# Side-chain replacements in a nanobody against a RelE/ParE family toxin

This site poses a problem of mixed chemistry: glutamates and arginines lie among hydrophobic side chains and exposed backbone, all of which a binder must accommodate together. The target was a type II toxin-antitoxin system RelE/ParE family toxin from the Terrabacteria group, possibly a single domain of it. All structures and binding outcomes here were computed, with no experimental measurement behind them.

Target sequence: MLLTYRVENANRRVEKQILRLPRQVRNRVARAILELETNPRPHRCKKLVDDIYRVRVGRYRVIYKIFDSEKLVLIGKVARRSEDTYSDIKELF

Starting nanobody: EVQLVESGGGVVQPGGSLRLSCVASRIDVSLNHMAWYRQTPGNQRDWLATISSRGRTSYADSVKGRFTVSRDNAKNTVYLQMNSLRPEDTALYYCRDLNHGYWGQGTLVTVSS

Predicted structure:
Amino acid sequence: MLLTYRVENANRRVEKQILRLPRQVRNRVARAILELETNPRPHRCKKLVDDIYRVRVGRYRVIYKIFDSEKLVLIGKVARRSEDTYSDIKELF
Amino acid sequence: EVQLVESGGGVVQPGGSLRLSCVASRIDVSLNHMAWYRQTPGNQRDWLATISSRGRTSYADSVKGRFTVSRDNAKNTVYLQMNSLRPEDTALYYCRDLNHGYWGQGTLVTVSS
């Protein structure tokens, strides 16, 4: 049995961000999110602060938090790179 | 400010049961991922159970089948039902808001004859 993480959206704002993506982009984002279930730190990820990471999917970024003991990943933001703010990554969740 | 207040701890004999409560203020437990932890002296806090915003639950192997996490959204409260308690379950039990990282103050459970 493979060690897997449960991946959940942190809040409804994330859910809405995913639903508004064009279908092809949404499919690619969904695959990237699914990969986090078995590998929450893929080679292309970048640690932002504390337990918060980012992976890029084309022009979009998926920002997420890892809870290793809990086997949980919370998705905090899915947005185009031009929509990023630097003011408070921790409030995404 | 967010507050998480645990209650329901106490002294119980082995094999007994307790139900812990975590009452939240300034956050909505139905919109957040909530979890229970416990801590013994000299050790880090151990994760026990999570209830997701959508009501999905998960458990550490050490408590699976004995502990049940649940919530009552109307009371803004998360519960931990603990059955078949053992002396090794003696610990300080904490509620946590995983989204924001808030912790409660803890409630003490002592399992002894």

Numbering is sequential along each chain, rather than by an antibody scheme. Every replacement was in the nanobody, and contact partners are target residues. Each variant was made from, and compared with, the template, meaning the best design up to that point.

## His100Lys

In CDR3, His100 only brushed target Phe93. Its replacement by lysine was predicted to be advantageous, and the variant became the template. Lys100 lay loosely against Glu91 and Phe93, while nanobody His33 lost a hydrogen bond to the Asn9 backbone. A flexible positive side chain probably suited the nearby glutamate.

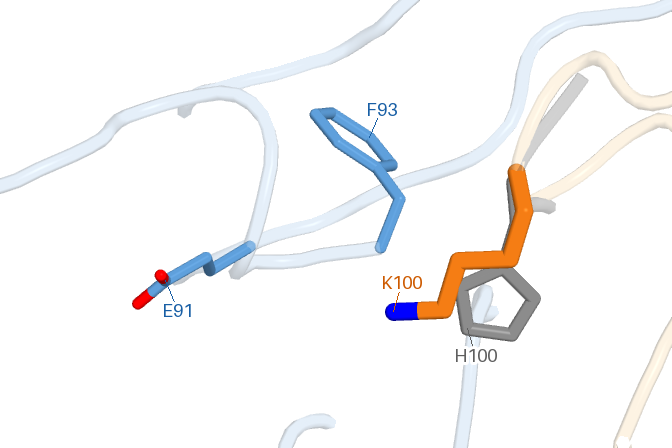
His100Lys beside target Glu91 and Phe93, with the old side chain gray, the new one orange and target residues blue. In every panel, a dashed line is a polar contact in that particular model; the text counts only contacts that most of the models share.

## Ser58Gly/Asn99Leu

Ser58 in CDR2 grazed target Arg6. Asn99 in CDR3 hydrogen-bonded to the backbone of Ala10 and Phe93, packed against Phe93 and bonded through its own backbone to Lys65. Computed binding went down sharply. Leu99 lay against Phe67, Leu74 and Phe93 without those bonds, and Gly58 still grazed Arg6. Lost polar anchoring was a plausible cause, although glycine may also have loosened CDR2.

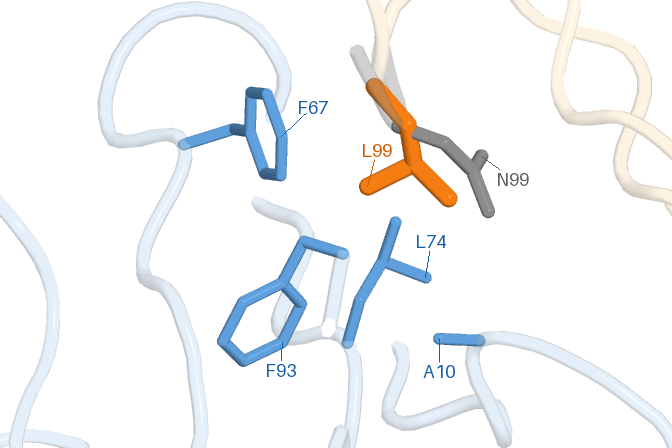
Asn99Leu with target Ala10, Phe67, Leu74 and Phe93.

## His33Arg/Arg54Ile

His33 in CDR1 rested on target Glu8, Ala10 and Leu74, while Arg54 in CDR2 formed a salt bridge with Glu15 near the like-charged Arg12. The pair was predicted to be severely damaging. No reliable binding arrangement emerged. Arginine may have been too long for the space around position 33, but the effects could not be separated.

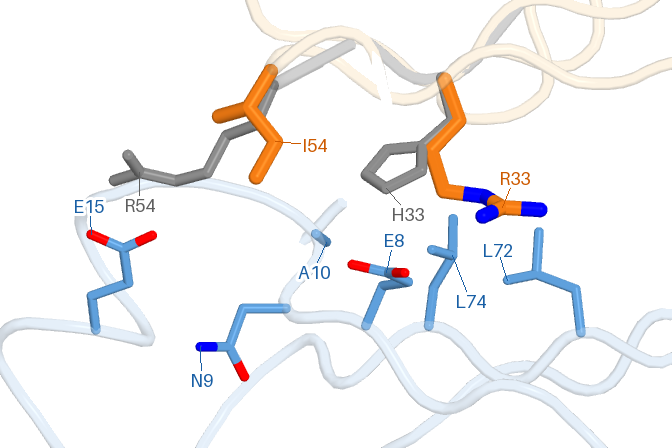
His33Arg/Arg54Ile overlaid on the template's pose, with target Glu8, Ala10, Glu15 and Leu74.

## His33Asn

This variant replaced only the histidine lying against target Glu8, Ala10 and Leu74. Computed binding fell steeply, and the nanobody could not be placed with confidence. Asparagine retains hydrogen-bonding groups, so the shape and packing surface of the imidazole ring probably mattered.

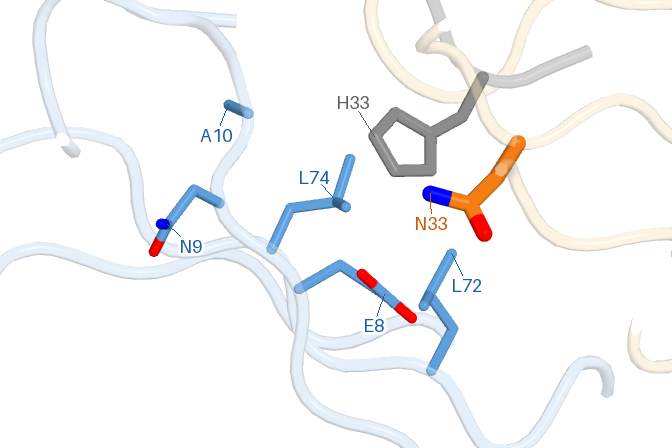
His33Asn with target Glu8, Asn9, Ala10, Leu72 and Leu74.

## Ser53Phe/Ser58Asn

Of these CDR2 serines, Ser53 had no stable contact and Ser58 grazed target Arg6. Computed binding went up, and both replacements entered the template. Phe53 covered Asn9, Ala10, Asn11, Arg12 and Glu15, Asn58 packed against Arg6, and nanobody His33 regained its bond to the Asn9 backbone. The larger side chains probably buried unused surface, though neither was tested alone.

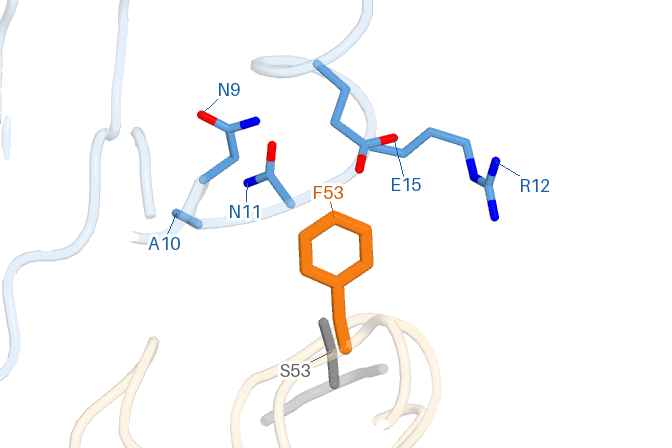
Ser53Phe with target Asn9, Ala10, Asn11, Arg12 and Glu15.

## Phe53Tyr/Asn99Ile

Phe53 covered the target's Asn9 to Arg12 stretch and Glu15, while Asn99 bonded to the Ala10 and Phe93 backbone. This combination was predicted to be strongly damaging. Tyr53 added hydrogen bonds to Glu15 and the Asn11 backbone, whereas Ile99 merely packed against Leu74 and Phe93. Losing the asparagine's bonds may have outweighed any benefit from the hydroxyl.

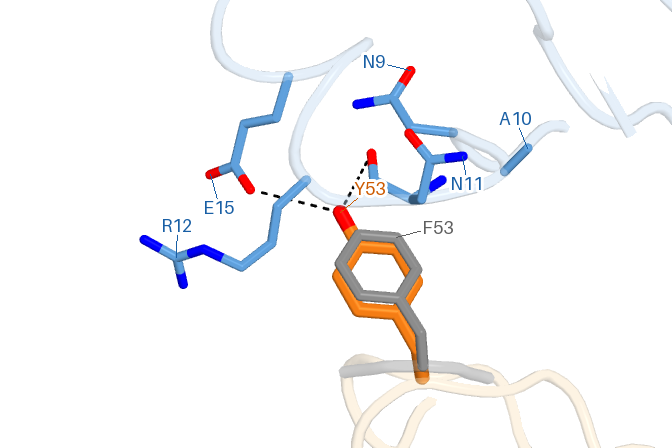
Phe53Tyr with target Asn9, Ala10, Asn11, Arg12 and Glu15.

## Phe53His/Arg54Tyr

Here the ring spanning target Asn9 to Arg12 was replaced along with the arginine paired with Glu15. Computed binding went down. His53 hydrogen-bonded to Glu15 and the Asn9 backbone but packed only against Asn11, and Tyr54 bonded to Glu8. The new bonds apparently did not compensate for the reduced packing, the lost salt bridge, or both.

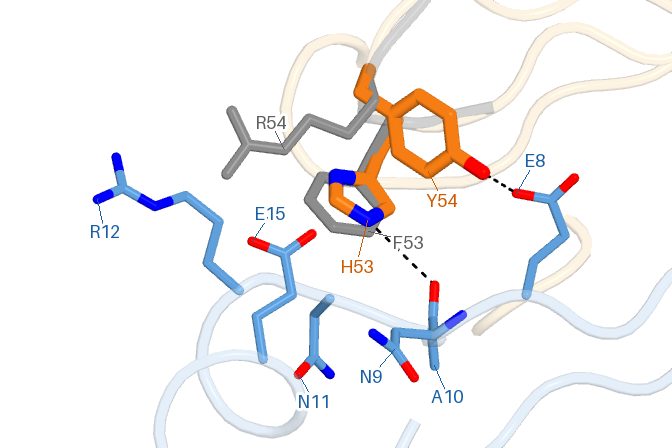
Phe53His/Arg54Tyr with target Glu8, Asn9, Ala10, Asn11, Arg12 and Glu15.

## Arg96Trp

Arg96 in CDR3 formed a salt bridge with target Glu70. Tryptophan was predicted to be highly damaging. It found no lasting partner, and nanobody Asn99 lost its bond to the Phe93 backbone. Glu70, also contacted by the framework residues Tyr37 and Trp47, was probably left enclosed without a countercharge.

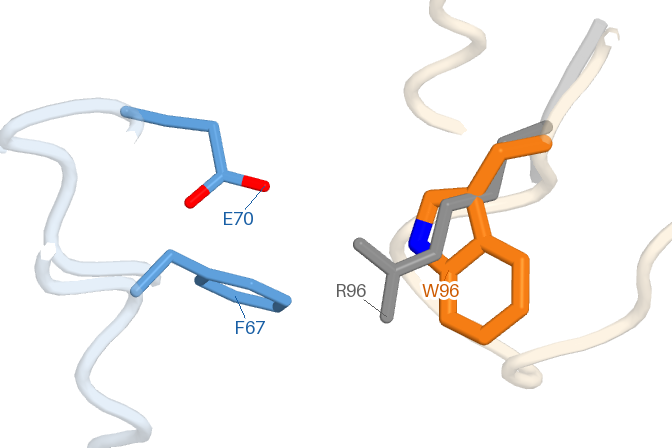
Arg96Trp with target Phe67 and Glu70.

## Leu31Pro/Leu98Phe

Leu31 in CDR1 lightly touched target Ala10 and Asn11, and Leu98 in CDR3 rested on Phe67. Computed binding dropped substantially. Pro31 kept the same light contacts, while Phe98 reached Glu70 and Leu72 as well as Phe67. The ring may have crowded the interface, or proline may have strained CDR1.

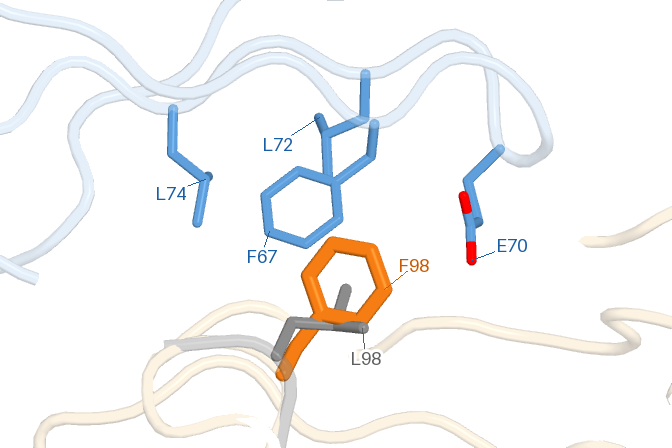
Leu98Phe with target Phe67, Glu70, Leu72 and Leu74.

## Arg54Glu

Arg54 paired with target Glu15 but also sat close to Arg12. Reversing its charge was predicted to be tolerated, with essentially no change, and the template was kept. Glu54 lost the salt bridge and lay near the like-charged Glu8. Attraction and repulsion may have roughly cancelled for the arginine, leaving little to lose.

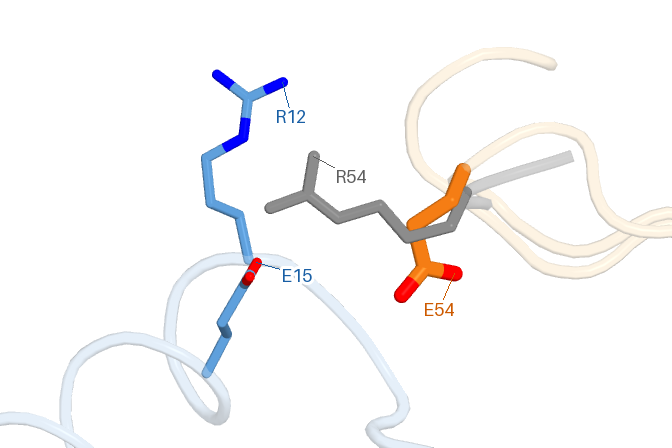
Arg54Glu with target Arg12 and Glu15.

## Asn32Arg

Asn32 in CDR1 had no persistent contact with the target. Arginine was predicted to be advantageous and was carried forward. It had no stable partner either, although nanobody Thr57 gained a backbone hydrogen bond to Arg6 and Phe53 lost its packing against Asn9. The contacts did not clearly explain the gain, which may have reflected loop conformation or long-range electrostatics.

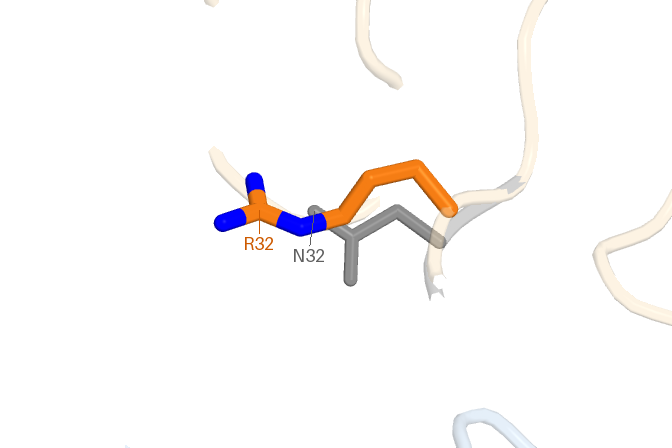
Asn32Arg, with no target residue near enough to be drawn.

## Phe53Tyr/Asn58Arg

Phe53 now covered target Ala10, Asn11, Arg12 and Glu15, and Asn58 lay against Arg6. Computed binding stayed about level, so the template stood. Tyr53 kept the packing and bonded to Glu15 and the Asn11 backbone. Arg58 lay against Arg6 and bonded to the Glu70 backbone, while nanobody Thr57 lost its bond to Arg6. That loss, or the cost of stripping water from polar groups, may have offset the additions.

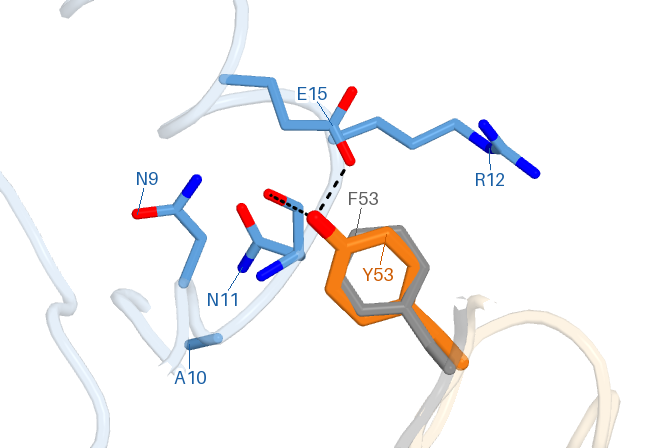
Phe53Tyr with target Asn9, Ala10, Asn11, Arg12 and Glu15.

## Asn99Tyr

Asn99 bonded to the backbone of target Ala10 and Phe93 and packed against the latter. With tyrosine, computed binding went down by a wide margin. Tyr99 packed against both residues but kept only the Ala10 bond. Nanobody His33 and Thr57 also lost their bonds to Asn9 and Arg6, suggesting that the bulky ring disturbed the wider fit.

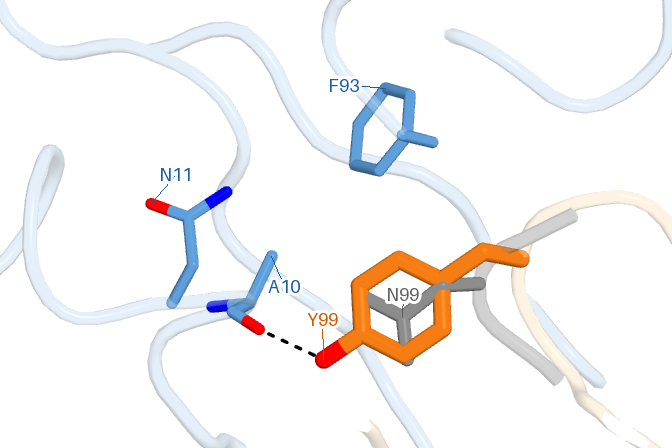
Asn99Tyr with target Ala10, Asn11 and Phe93.

## Leu98Phe

Leu98, resting on target Phe67, was now replaced alone. The change was predicted to be very damaging. Phe98 again reached Phe67, Glu70 and Leu72, and nanobody Thr57 lost its bond to Arg6. The ring was probably too bulky beside Glu70, and could have accounted for the loss with Leu31Pro/Leu98Phe.

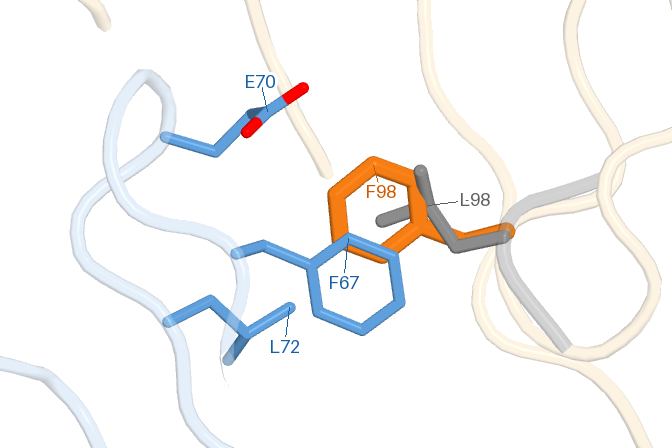
Leu98Phe with target Phe67, Glu70 and Leu72.

## Leu98Asp/Asn99Ser

These replacements removed the leucine on target Phe67 and the asparagine bonded to the Ala10 and Phe93 backbone. Computed binding fell heavily, and no dependable complex was obtained. Aspartate would be poorly suited to a hydrophobic surface near Glu70, and serine may have been too short to bond as asparagine did. Either could have been responsible.

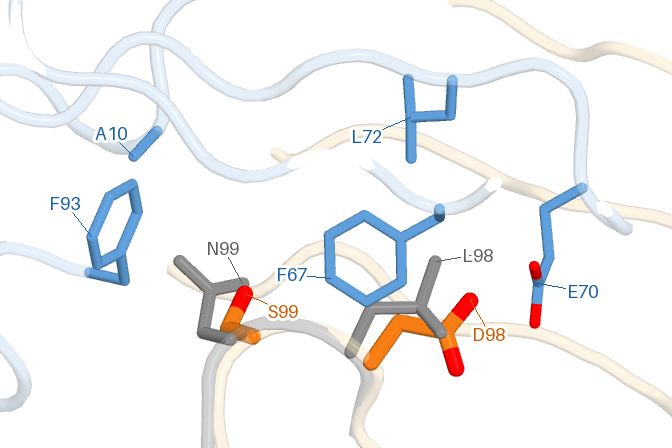
Leu98Asp/Asn99Ser overlaid on the template's pose, with target Ala10, Phe67, Glu70, Leu72 and Phe93.

## Asn99Leu

Asn99, with its bonds to the backbone of target Ala10 and Phe93, was exchanged for leucine without an accompanying replacement. Computed binding went down. Leu99 packed against Phe67, Leu74 and Phe93 but made no hydrogen bond, and nanobody His33 lost its packing against Glu8. Because the two side chains are similar in size, the result pointed to a need for the amide.

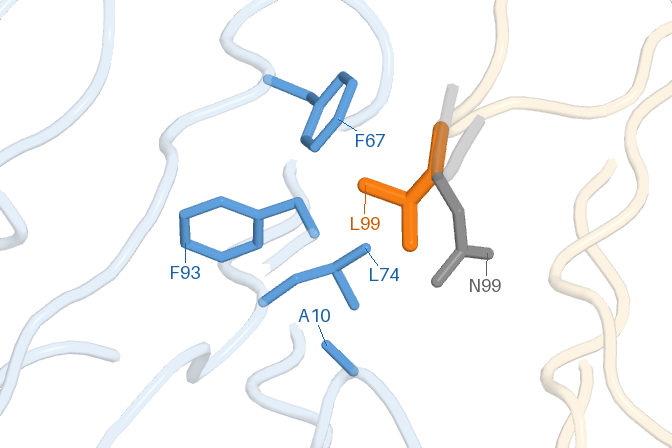
Asn99Leu with target Ala10, Phe67, Leu74 and Phe93.

## Leu98Ala

The leucine lying against target Phe67 was shortened to alanine. This was predicted to be severely damaging, and the position of the nanobody became uncertain. A methyl group probably left a gap. Together with the phenylalanine result, this suggested a narrow size preference.

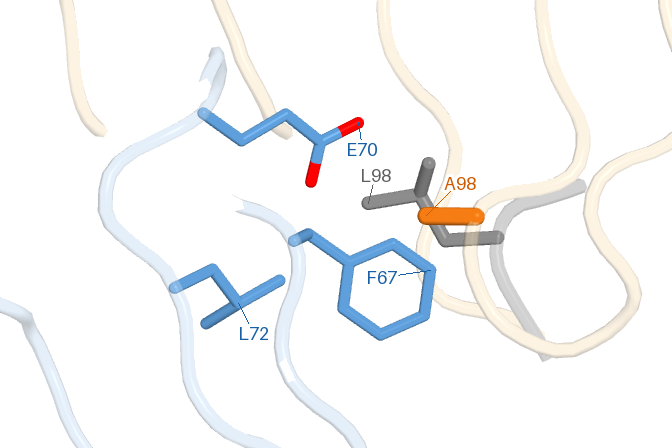
Leu98Ala with target Phe67, Glu70 and Leu72.

## The final design

The best design carried Asn32Arg/Ser53Phe/Ser58Asn/His100Lys. Its computed binding was far above that of the starting nanobody, and its interface was modelled with confidence. In this model, Lys100 formed a salt bridge with target Glu91.

Final nanobody: EVQLVESGGGVVQPGGSLRLSCVASRIDVSLRHMAWYRQTPGNQRDWLATISFRGRTNYADSVKGRFTVSRDNAKNTVYLQMNSLRPEDTALYYCRDLNKGYWGQGTLVTVSS

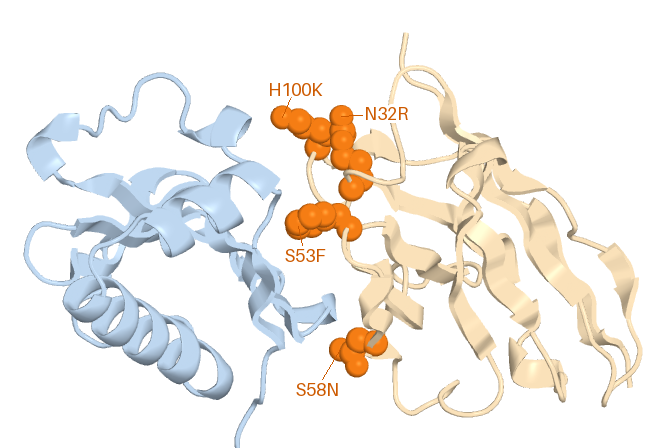
The final complex, with the target pale blue, the nanobody pale orange and side chains differing from the start as orange spheres.

## What the target favored

The predictions favored a closely fitted core: histidine at nanobody position 33 against target Glu8, Ala10 and Leu74, arginine at 96 paired with Glu70, leucine at 98 on Phe67, and asparagine at 99 bonded to the Ala10 and Phe93 backbone. Nanobody Tyr37 and Trp47 against Glu70, and Arg56 paired with Glu8, also contributed contacts but were never varied.

Around this core, the predictions favored lysine at 100 near target Glu91, and phenylalanine at 53 over Ala10 to Arg12 together with asparagine at 58 against Arg6. Arginine at 32 helped without direct contact, and position 54 tolerated either charge.

They disfavored losing the ring at 33 or the positive charge at 96, enlarging or shrinking the leucine at 98, and placing hydrophobic or bulky side chains at 99. Extra contacts did not improve computed binding when they came at the expense of this core.